# Designing a minibinder against a nicotinamide-nucleotide amidohydrolase family protein

How does a small protein cover a surface that is both oily and charged? The site on this nicotinamide-nucleotide amidohydrolase family protein mixes nonpolar side chains with arginines, aspartates and an exposed strand edge. Burying nonpolar surface is favorable, but polar groups that lose their water need new partners.

Target sequence: MQAAIGKAVFGVDTGALEDVIVAALIERGETLATAESCTGGRLSAAITSVAGASAAFMEGACVYANEAKMRTCDVDAGALAQYGAVSEIVARQLAEGIRERAGTTYGLSTTGVAGPGGGTPEKPVGTVHVALATPQGTFHRQLRLGGDRDRITRYAAASALDLLRRHLQGVLHGDNL

Starting binder, 63 residues: MTEAEMQLKAYNKFMKKYGKTSKATITPFYDEDGNVAYYAADFENAEDFLIYLLLLEEVEDEQ

Predicted starting complex, target first:
């Protein structure tokens, strides 16, 4: 029950989350790539803020346009047409695609509606999907964020990092969701 | 439990433990029938949001 222990477990606002992740990847000899949409580079920037991150962080792509998602991450055009870019299936494909492209152990992705515009009744502002591709499978988390554009993008990036942190620490629940 | 019910339960758990020292808000989003389909929650910082997400995962696992 790590959540019940308190805020110090994450260290997100002090940068300790990024430090923990980079240190763990280096110790394990593992590598990471990111594919970002709604976070616009904030996820990659958080990782590179850690001194020595280049030992584990290989590539970050900001694939903001649908054409870039297809070209860079091999996202399926049919999935984009049917489910839209802000969807579980596209988030999974982004993570898997950047992992394959970069040849890394892990791929992390973000896609969502950061606002203040761009929402629909089906996908209002604050709808975000994050995904983590691993050798064992791909994990996904849907987020329902209630803040402004700055908070939505910052918390989405933190959520993606925490998904990876939990995987590295062996406390991530079920990839079959 | 519905998505909305789990989210509200997790939010209430957060507020019970941290609400005296942390500000948070919750906003309903309605389906076509006028029922709450889900809630979106906002917090002062990313750490609080991540704590809420872990609480939500605990509630989901209790299903």
């Amino acid at each position: 029950m790590q959540a019940a222990i308190g805020k110090a477990v994450f260290g997100v606002d002090t940068g300790a989350l990024e430090d923990v992740i980079v240190a763990a990847l280096i110790e394990r000899g593992e590598t990471l790539a990111t594919a970002e949409s709604c976070t616009g580079g904030r996820l990659s920037a958080a990782i590179t803020s850690v001194a020595g991150a280049s030992a584990a962080f290989m590539e970050g792509a900001c694939v903001y346009a649908n054409e870039a998602k297809m070209r860079t991450c091999d996202v399926d055009a049919g999935a984009l047409a049917q489910y839209g870019a802000v969807s579980e299936i596209v988030a999974r494909q982004l993570a898997e695609g950047i992992r394959e492209r970069a040849g890394t152990t892990y791929g992390l992705s973000t896609t969502g509606v950061a606002g203040p515009g761009g929402g629909t009744p089906e996908k209002p502002v604050g709808t975000v999907h994050v995904a983590l591709a691993t050798p064992q499978g791909t994990f996904h988390r849907q987020l329902r964020l209630g803040g402004d554009r700055d908070r939505i993008t910052r918390y989405a990036a933190a959520s993606a990092l925490d998904l990876l942190r939990r995987h590295l620490q062996g406390v991530l629940h079920g990839d079959n969701l | 439990m519905t998505e909305a019910e789990m989210q509200l339960k997790a939010y209430n758990k957060f507020m019970k433990k941290y609400g005296k020292t942390s500000k948070a808000t919750i906003t309903p989003f309605y389906d076509e029938d006028g029922n709450v389909a889900y809630y979106a929650a906002d917090f002062e910082n990313a750490e609080d949001f991540l704590i809420y997400l872990l609480l939500l995962e605990e509630v989901e696992d209790e299903q």

Initially, the binder's second strand pairs with the backbone of target R144 and G146, while its second helix lies across target F10, V12, L143 and Y155. Each trial edits the best design so far, called the current lead. All structures and binding outcomes here are computed rather than measured.

## Trial 1: F29M, Y38E and A41E

With F29M, Y38E and A41E, predicted binding is greatly weakened relative to the starting design. Removing both rings from the binder's strands costs their packing on target P124. Binder E38 forms a salt bridge with target R144, but binder E3 loses its own. The pose shifts, although binder E41 keeps the strand pairing. The edits are dropped.

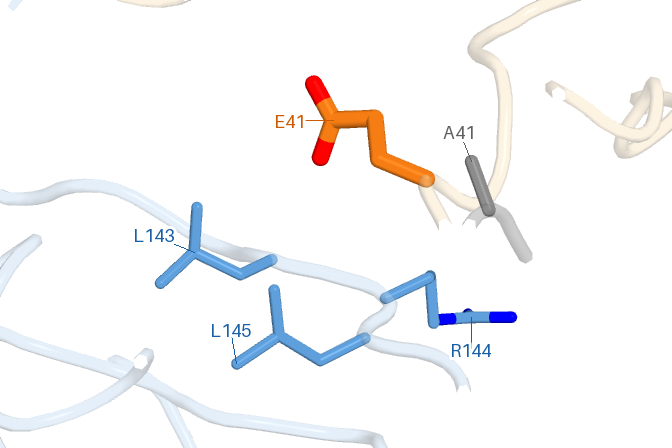
Binder A41E near target L143, R144 and L145, with the old side chain gray, the new one orange and target residues blue. In every panel, a dashed line is a polar contact in that particular model; the discussion ignores those that don't recur across predictions.

## Trial 2: E47R and F49W

The E47R, F49W variant is predicted to bind more tightly than the current lead. On the binder's second helix, W49 keeps phenylalanine's packing against target L143, L145 and Y155 and adds a hydrogen bond to S159, which an indole NH can supply.

Binder R47 trades contacts with target K7, A8 and F10 for V12, and removes a negative charge near target D13. Either the new hydrogen bond or the relief of repulsion could explain the gain. Both edits are carried forward.

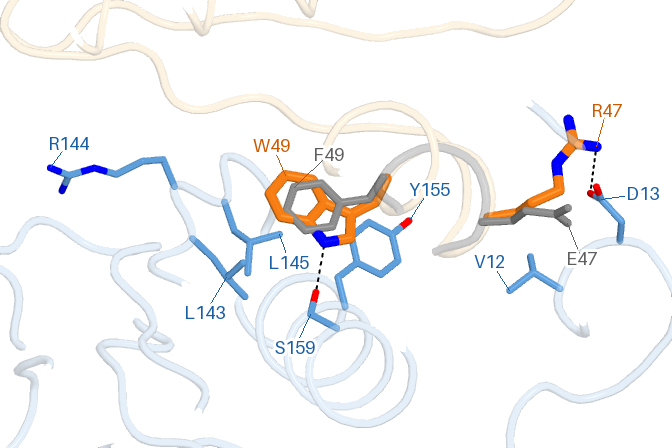
Binder E47R and F49W with target V12, D13, L143, L145, Y155 and S159.

## Trial 3: E3D, D42N and L50D

Next to the current lead, the E3D, D42N, L50D variant is expected to bind far worse. No reliable pose emerges, so only the old contacts offer clues. Binder E3, on the first helix, and D42, on the second strand, had paired with target R144 and R151. Aspartate at binder position 50 would put a charge where leucine met target V9 and A158, beside the acidic D162.

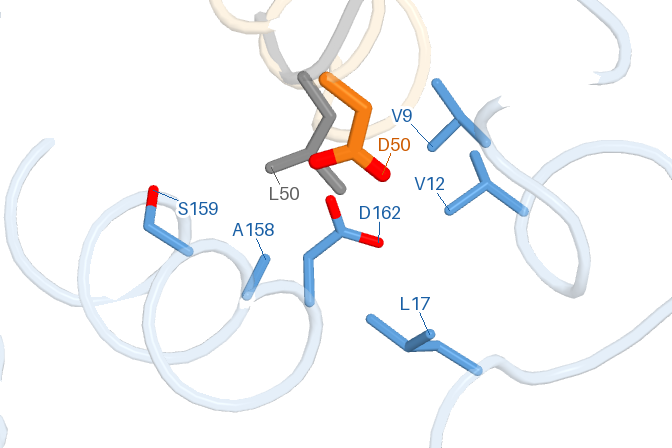
Binder L50D, laid onto the earlier pose, near target V9, A158, S159 and D162.

## Trial 4: Y18K and A41H

For the binder carrying Y18K and A41H, modelled association is strongly disfavored relative to the current lead. Binder position 18, on the first helix, makes no lasting contact before or after, and H41 retains the backbone bonds to target R144 and G146. Binder A40 loses its packing on target R144, and binder L53 a hydrogen bond to target R141, but the contacts do not readily explain so large a drop.

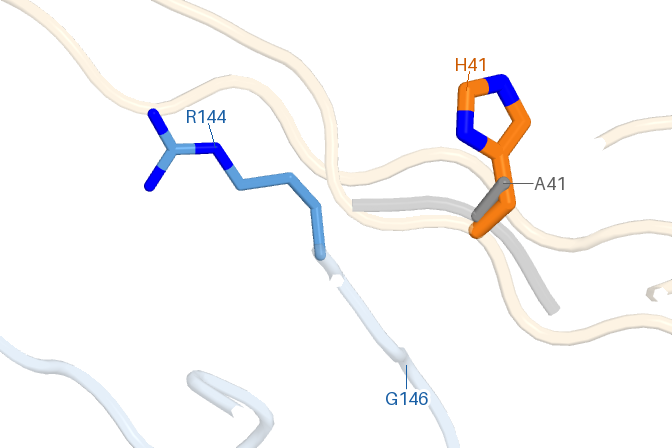
Binder A41H beside target R144 and G146.

## Trial 5: E3N and L50F

E3N and L50F sharply weaken predicted binding relative to the current lead. Neutral binder N3 loses the salt bridge to target R144. Binder F50 still meets target A158, S159 and D162 but exchanges V9 for V12. The ring may fit less well than leucine, though the lost charge could matter as much.

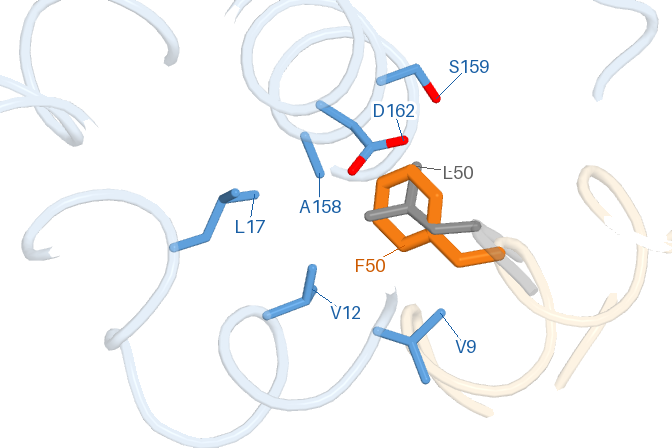
Binder L50F among target V9, V12, A158, S159 and D162.

## Trial 6: F29R, A40M and E44Q

The complex with the F29R, A40M, E44Q variant is computed to be tighter than that of the current lead. On the binder's second strand, A40 reached only target R144, whereas M40 also covers P124, G126 and L145. This added burial is the likeliest cause, since binder R29 only grazes target P124, where phenylalanine had packed, and binder Q44 simply keeps a backbone hydrogen bond to target Y155. All three edits are carried forward.

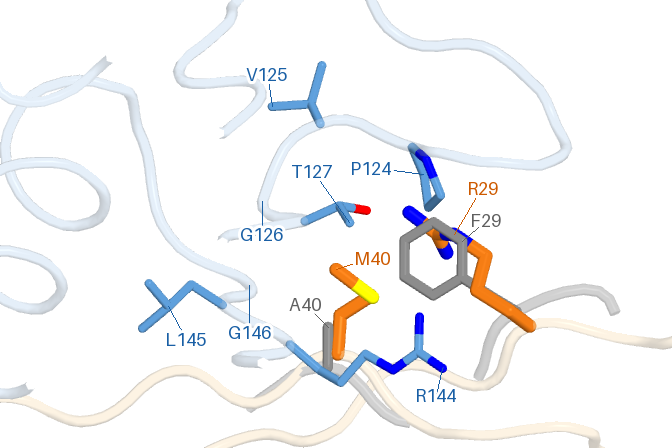
Binder A40M and F29R with target P124, G126, R144 and L145.

## Trial 7: M40A and W49Y

Compared with the current lead, the M40A, W49Y variant is predicted to bind far worse. Alanine gives up binder M40's broad packing. Binder Y49 holds target L145 and Y155 but loses L143 and the hydrogen bond to S159, suggesting that a phenol cannot match the indole's shape and donor position.

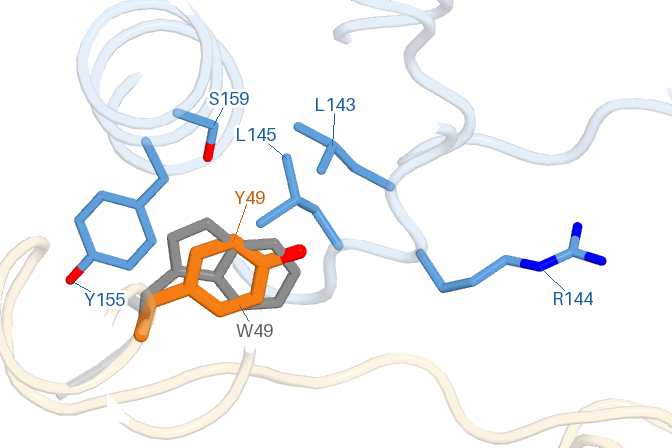
Binder W49Y near target L143, L145, Y155 and S159.

## Trial 8: I51G and E57A

With I51G and E57A, association is heavily disfavored in the prediction. On the binder's second helix, alanine removes E57's salt bridges to target R141 and R166. Binder I51 only brushed target V9 and F10, so glycine sacrifices little direct contact, but its flexibility may destabilize the helix.

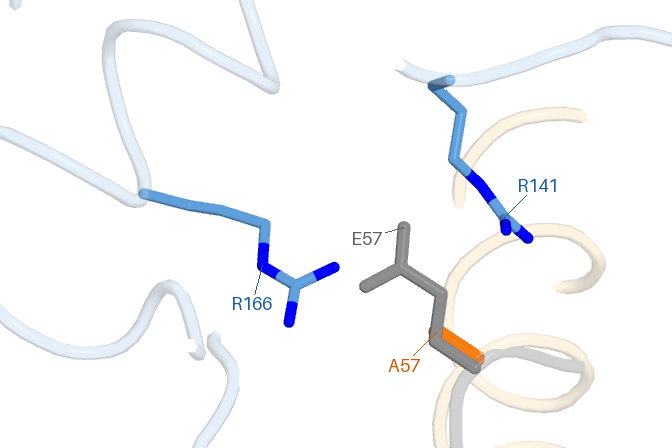
Binder E57A with target R141 and R166.

## Trial 9: E3Y, L53F and E57D

E3Y, L53F and E57D leave computed binding much weaker than the current lead's, and the binder cannot be placed with confidence. Tyrosine lacks the charge that paired with target R144, phenylalanine may crowd target L143 where leucine fitted, and the shorter aspartate may not span target R141 and R166.

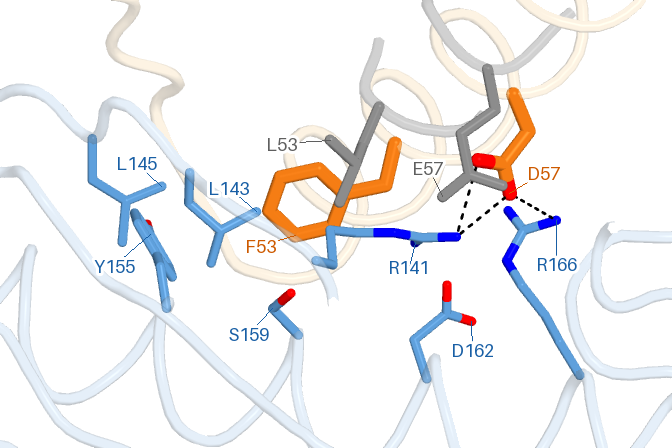
Binder E57D and L53F with target R141, L143 and R166.

## Trial 10: M40G and R47G

The M40G, R47G variant is modelled to bind far less tightly than the current lead. Binder G40 has no side chain to reach target P124 and G126, while binder G47 loses packing on target V9 and F10 and a backbone hydrogen bond to D13. The glycines may also loosen the binder's strand and helix.

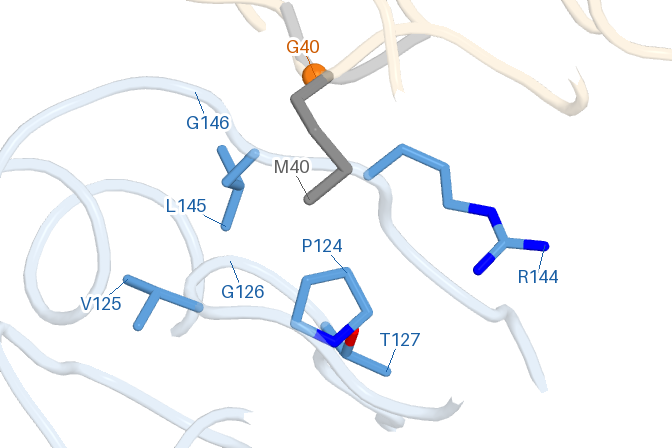
Binder M40G near target P124, G126, R144 and L145.

## Trial 11: Y39L and L56Q

Next to the current lead, the Y39L, L56Q variant is expected to bind worse. Binder strand position 39 only skims target R144 with either residue. On the helix, binder Q56 turns a glancing contact with target R141 into a hydrogen bond, yet binder N45 and A46 lose contacts at target V12 and D13. A new hydrogen bond need not outweigh losses elsewhere.

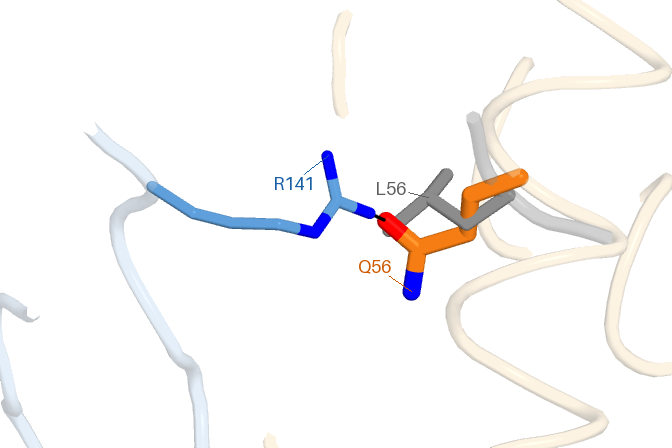
Binder L56Q beside target R141.

## Trial 12: M40G, A41V and E57M

For the binder carrying M40G, A41V and E57M, predicted association is far less favorable than the current lead's. The binder adopts a different pose: G40 loses methionine's packing, V41 no longer pairs with the target strand, and M57 rests on target R165 without the old salt bridges. Disturbing strand and helix anchors together probably frees the binder to move.

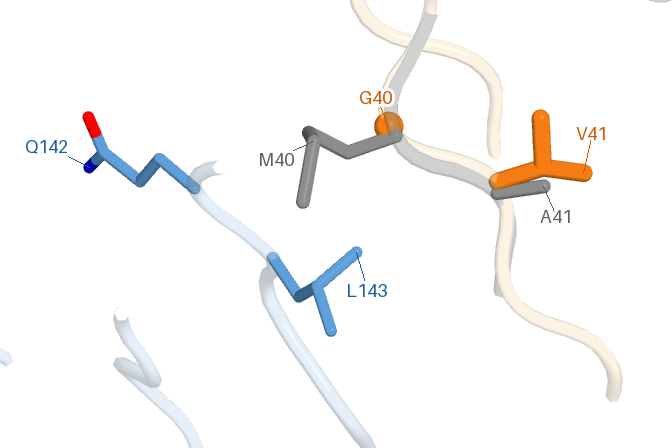
Binder M40G and A41V near target Q142 and L143, with the old binder laid onto the new pose.

## Trial 13: M40W, A46F and L54Y

M40W, A46F and L54Y greatly weaken modelled binding. The binder's helix finds new partners: F46 adds target A158, and Y54 leaves target M1 and I5 for A8 and V9, hydrogen bonding to D162 and R165. However, binder W40 makes only light contact, and A41 loses its backbone bonds to target R144 and G146. The added bulk may pry the strands apart.

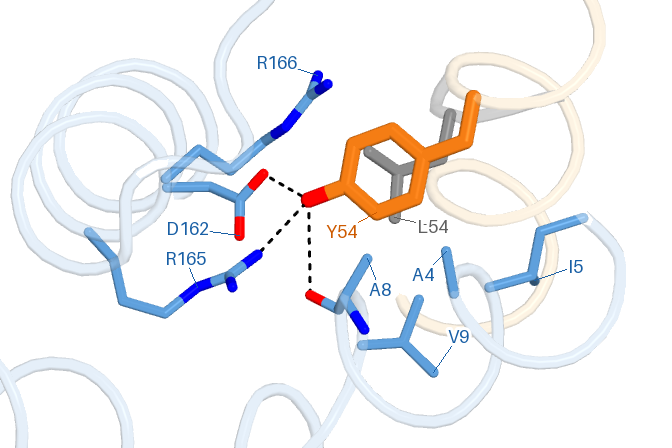
Binder L54Y among target I5, A8, V9, D162, R165 and R166.

## Trial 14: Y39R, R47K and L50A

The Y39R, R47K, L50A variant is predicted to bind much less tightly than the current lead, with no dependable pose. Alanine would leave a gap where binder L50 met target V9, V12 and A158. Lysine may not reproduce binder R47's packing on target V9 and F10, and binder R39 would add positive charge near target R144.

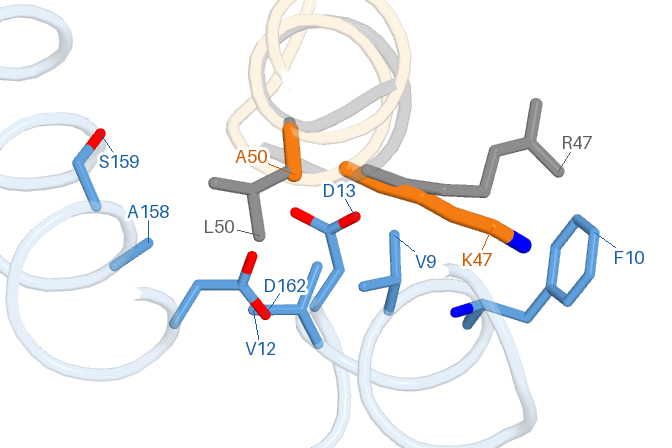
Binder L50A and R47K, laid onto the earlier pose, with target V9, F10, V12, D13 and A158.

## Trial 15: L50F and E60Q

Against the current lead, the L50F, E60Q variant is computed to bind far worse. Binder F50 again loses target V9, and Q60, near the helix end, gives up the salt bridge to target R141. As in trial 5, L50F accompanies the loss of an acid, so its own cost remains uncertain.

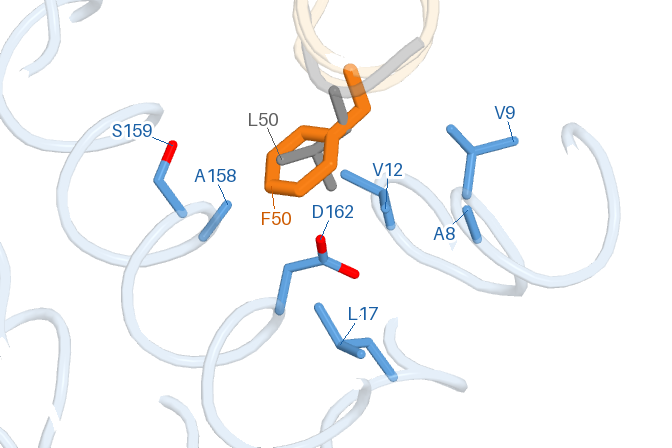
Binder L50F with target V9, V12, A158, S159 and D162.

## Trial 16: D42S, R47L and E60Y

With D42S, R47L and E60Y, expected association is strongly disfavored relative to the current lead. Binder S42 replaces the salt bridge to target R151 with a hydrogen bond, binder Y60 lets go of target R141, and binder L47 leaves target V9 and F10. Neutral side chains seem poor substitutes for acids facing these arginines.

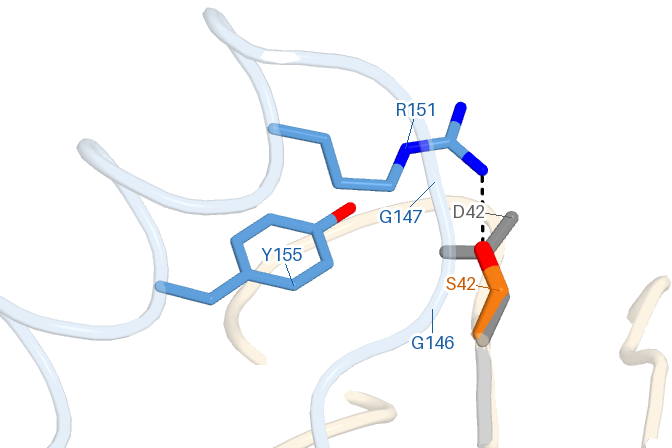
Binder D42S near target G146, G147, R151 and Y155.

## Trial 17: E3W, M40V and L53Q

E3W, M40V and L53Q severely weaken predicted binding. Binder W3 loses the salt bridge to target R144, and polar binder Q53 scarcely meets target L143, where leucine had packed. Binder V40, short and branched, lacks methionine's reach, and the neighboring A41 loses its strand pairing.

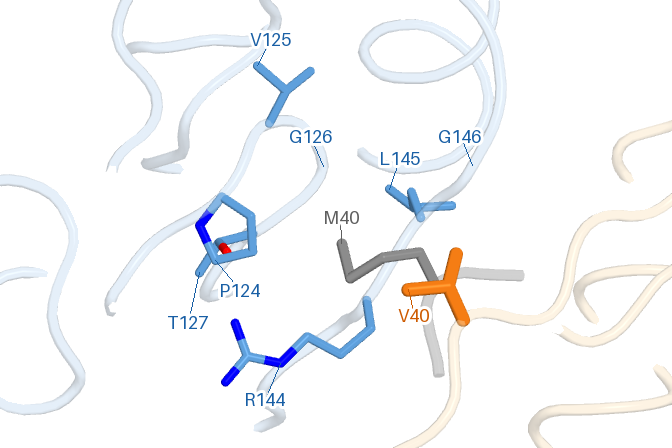
Binder M40V with target P124, G126, R144 and L145.

## Trial 18: Y38F and A41D

The modelled complex with the Y38F, A41D variant is far weaker than the current lead's, and its geometry is uncertain. Binder Y38, which lay against target P124 and R144, loses only a hydroxyl. Aspartate, a poor strand former, may disrupt the pairing of binder position 41 with target R144 and G146, though either edit could contribute.

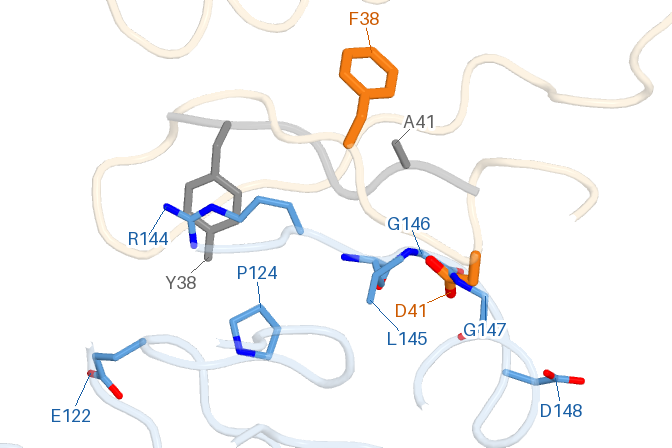
Binder A41D and Y38F, laid onto the earlier pose, near target P124, R144 and G146.

## Trial 19: R29D and E58K

Next to the current lead, the R29D, E58K variant is predicted to bind worse. Binder position 29 remains in faint contact with target P124. Binder K58 gives up glutamate's packing on target M1, and binder L54 loses target I5. A positive charge may be unwelcome at this end of the helix, which lies near target arginines.

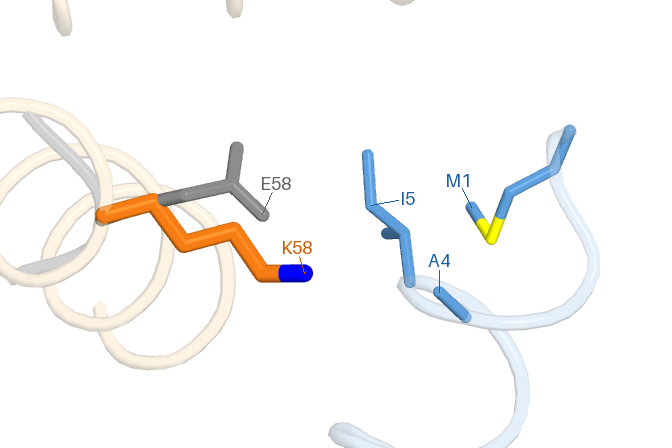
Binder E58K beside target M1, A4 and I5.

## What this target wants from a binder

The best design comes from trial 6. It carries F29R, A40M, E44Q, E47R and F49W, has a confidently modelled interface, and is predicted to bind far better than the start.

Final sequence: MTEAEMQLKAYNKFMKKYGKTSKATITPRYDEDGNVAYYMADFQNARDWLIYLLLLEEVEDEQ

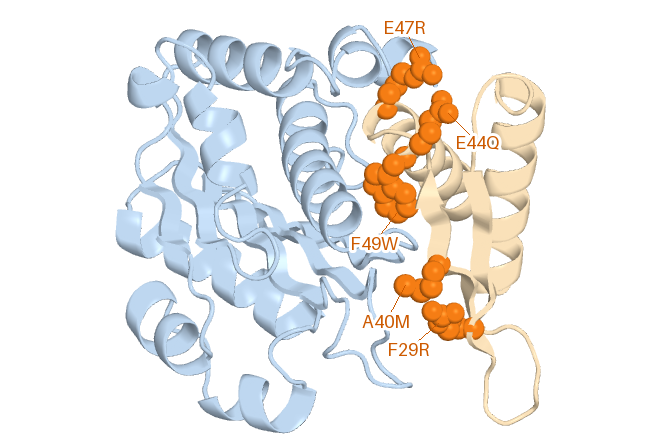
The whole final complex, with the target pale blue, the binder pale orange and side chains that differ from the start as orange spheres.

Because edits always came in groups, preferences at single positions are inferences. Along the binder's strand, the predictions favor alanine at 41, whose backbone pairs with target R144 and G146, tyrosine at 38, and a long, flexible methionine at 40 reaching toward target P124.

On the binder's helix, they favor tryptophan at 49 for packing and a hydrogen bond to target S159, leucines at 50, 53 and 54, and arginine at 47 lying against target V9 and F10. Around this core they favor acids facing arginines: binder E3 with target R144, binder D42 with target R151, binder E57 with target R141 and R166, and binder E60 with target R141.

The predictions argue against neutralizing those acids, placing glycine in the interface strand or helix, replacing binder A41, or making binder positions 40 and 50 either smaller or aromatic.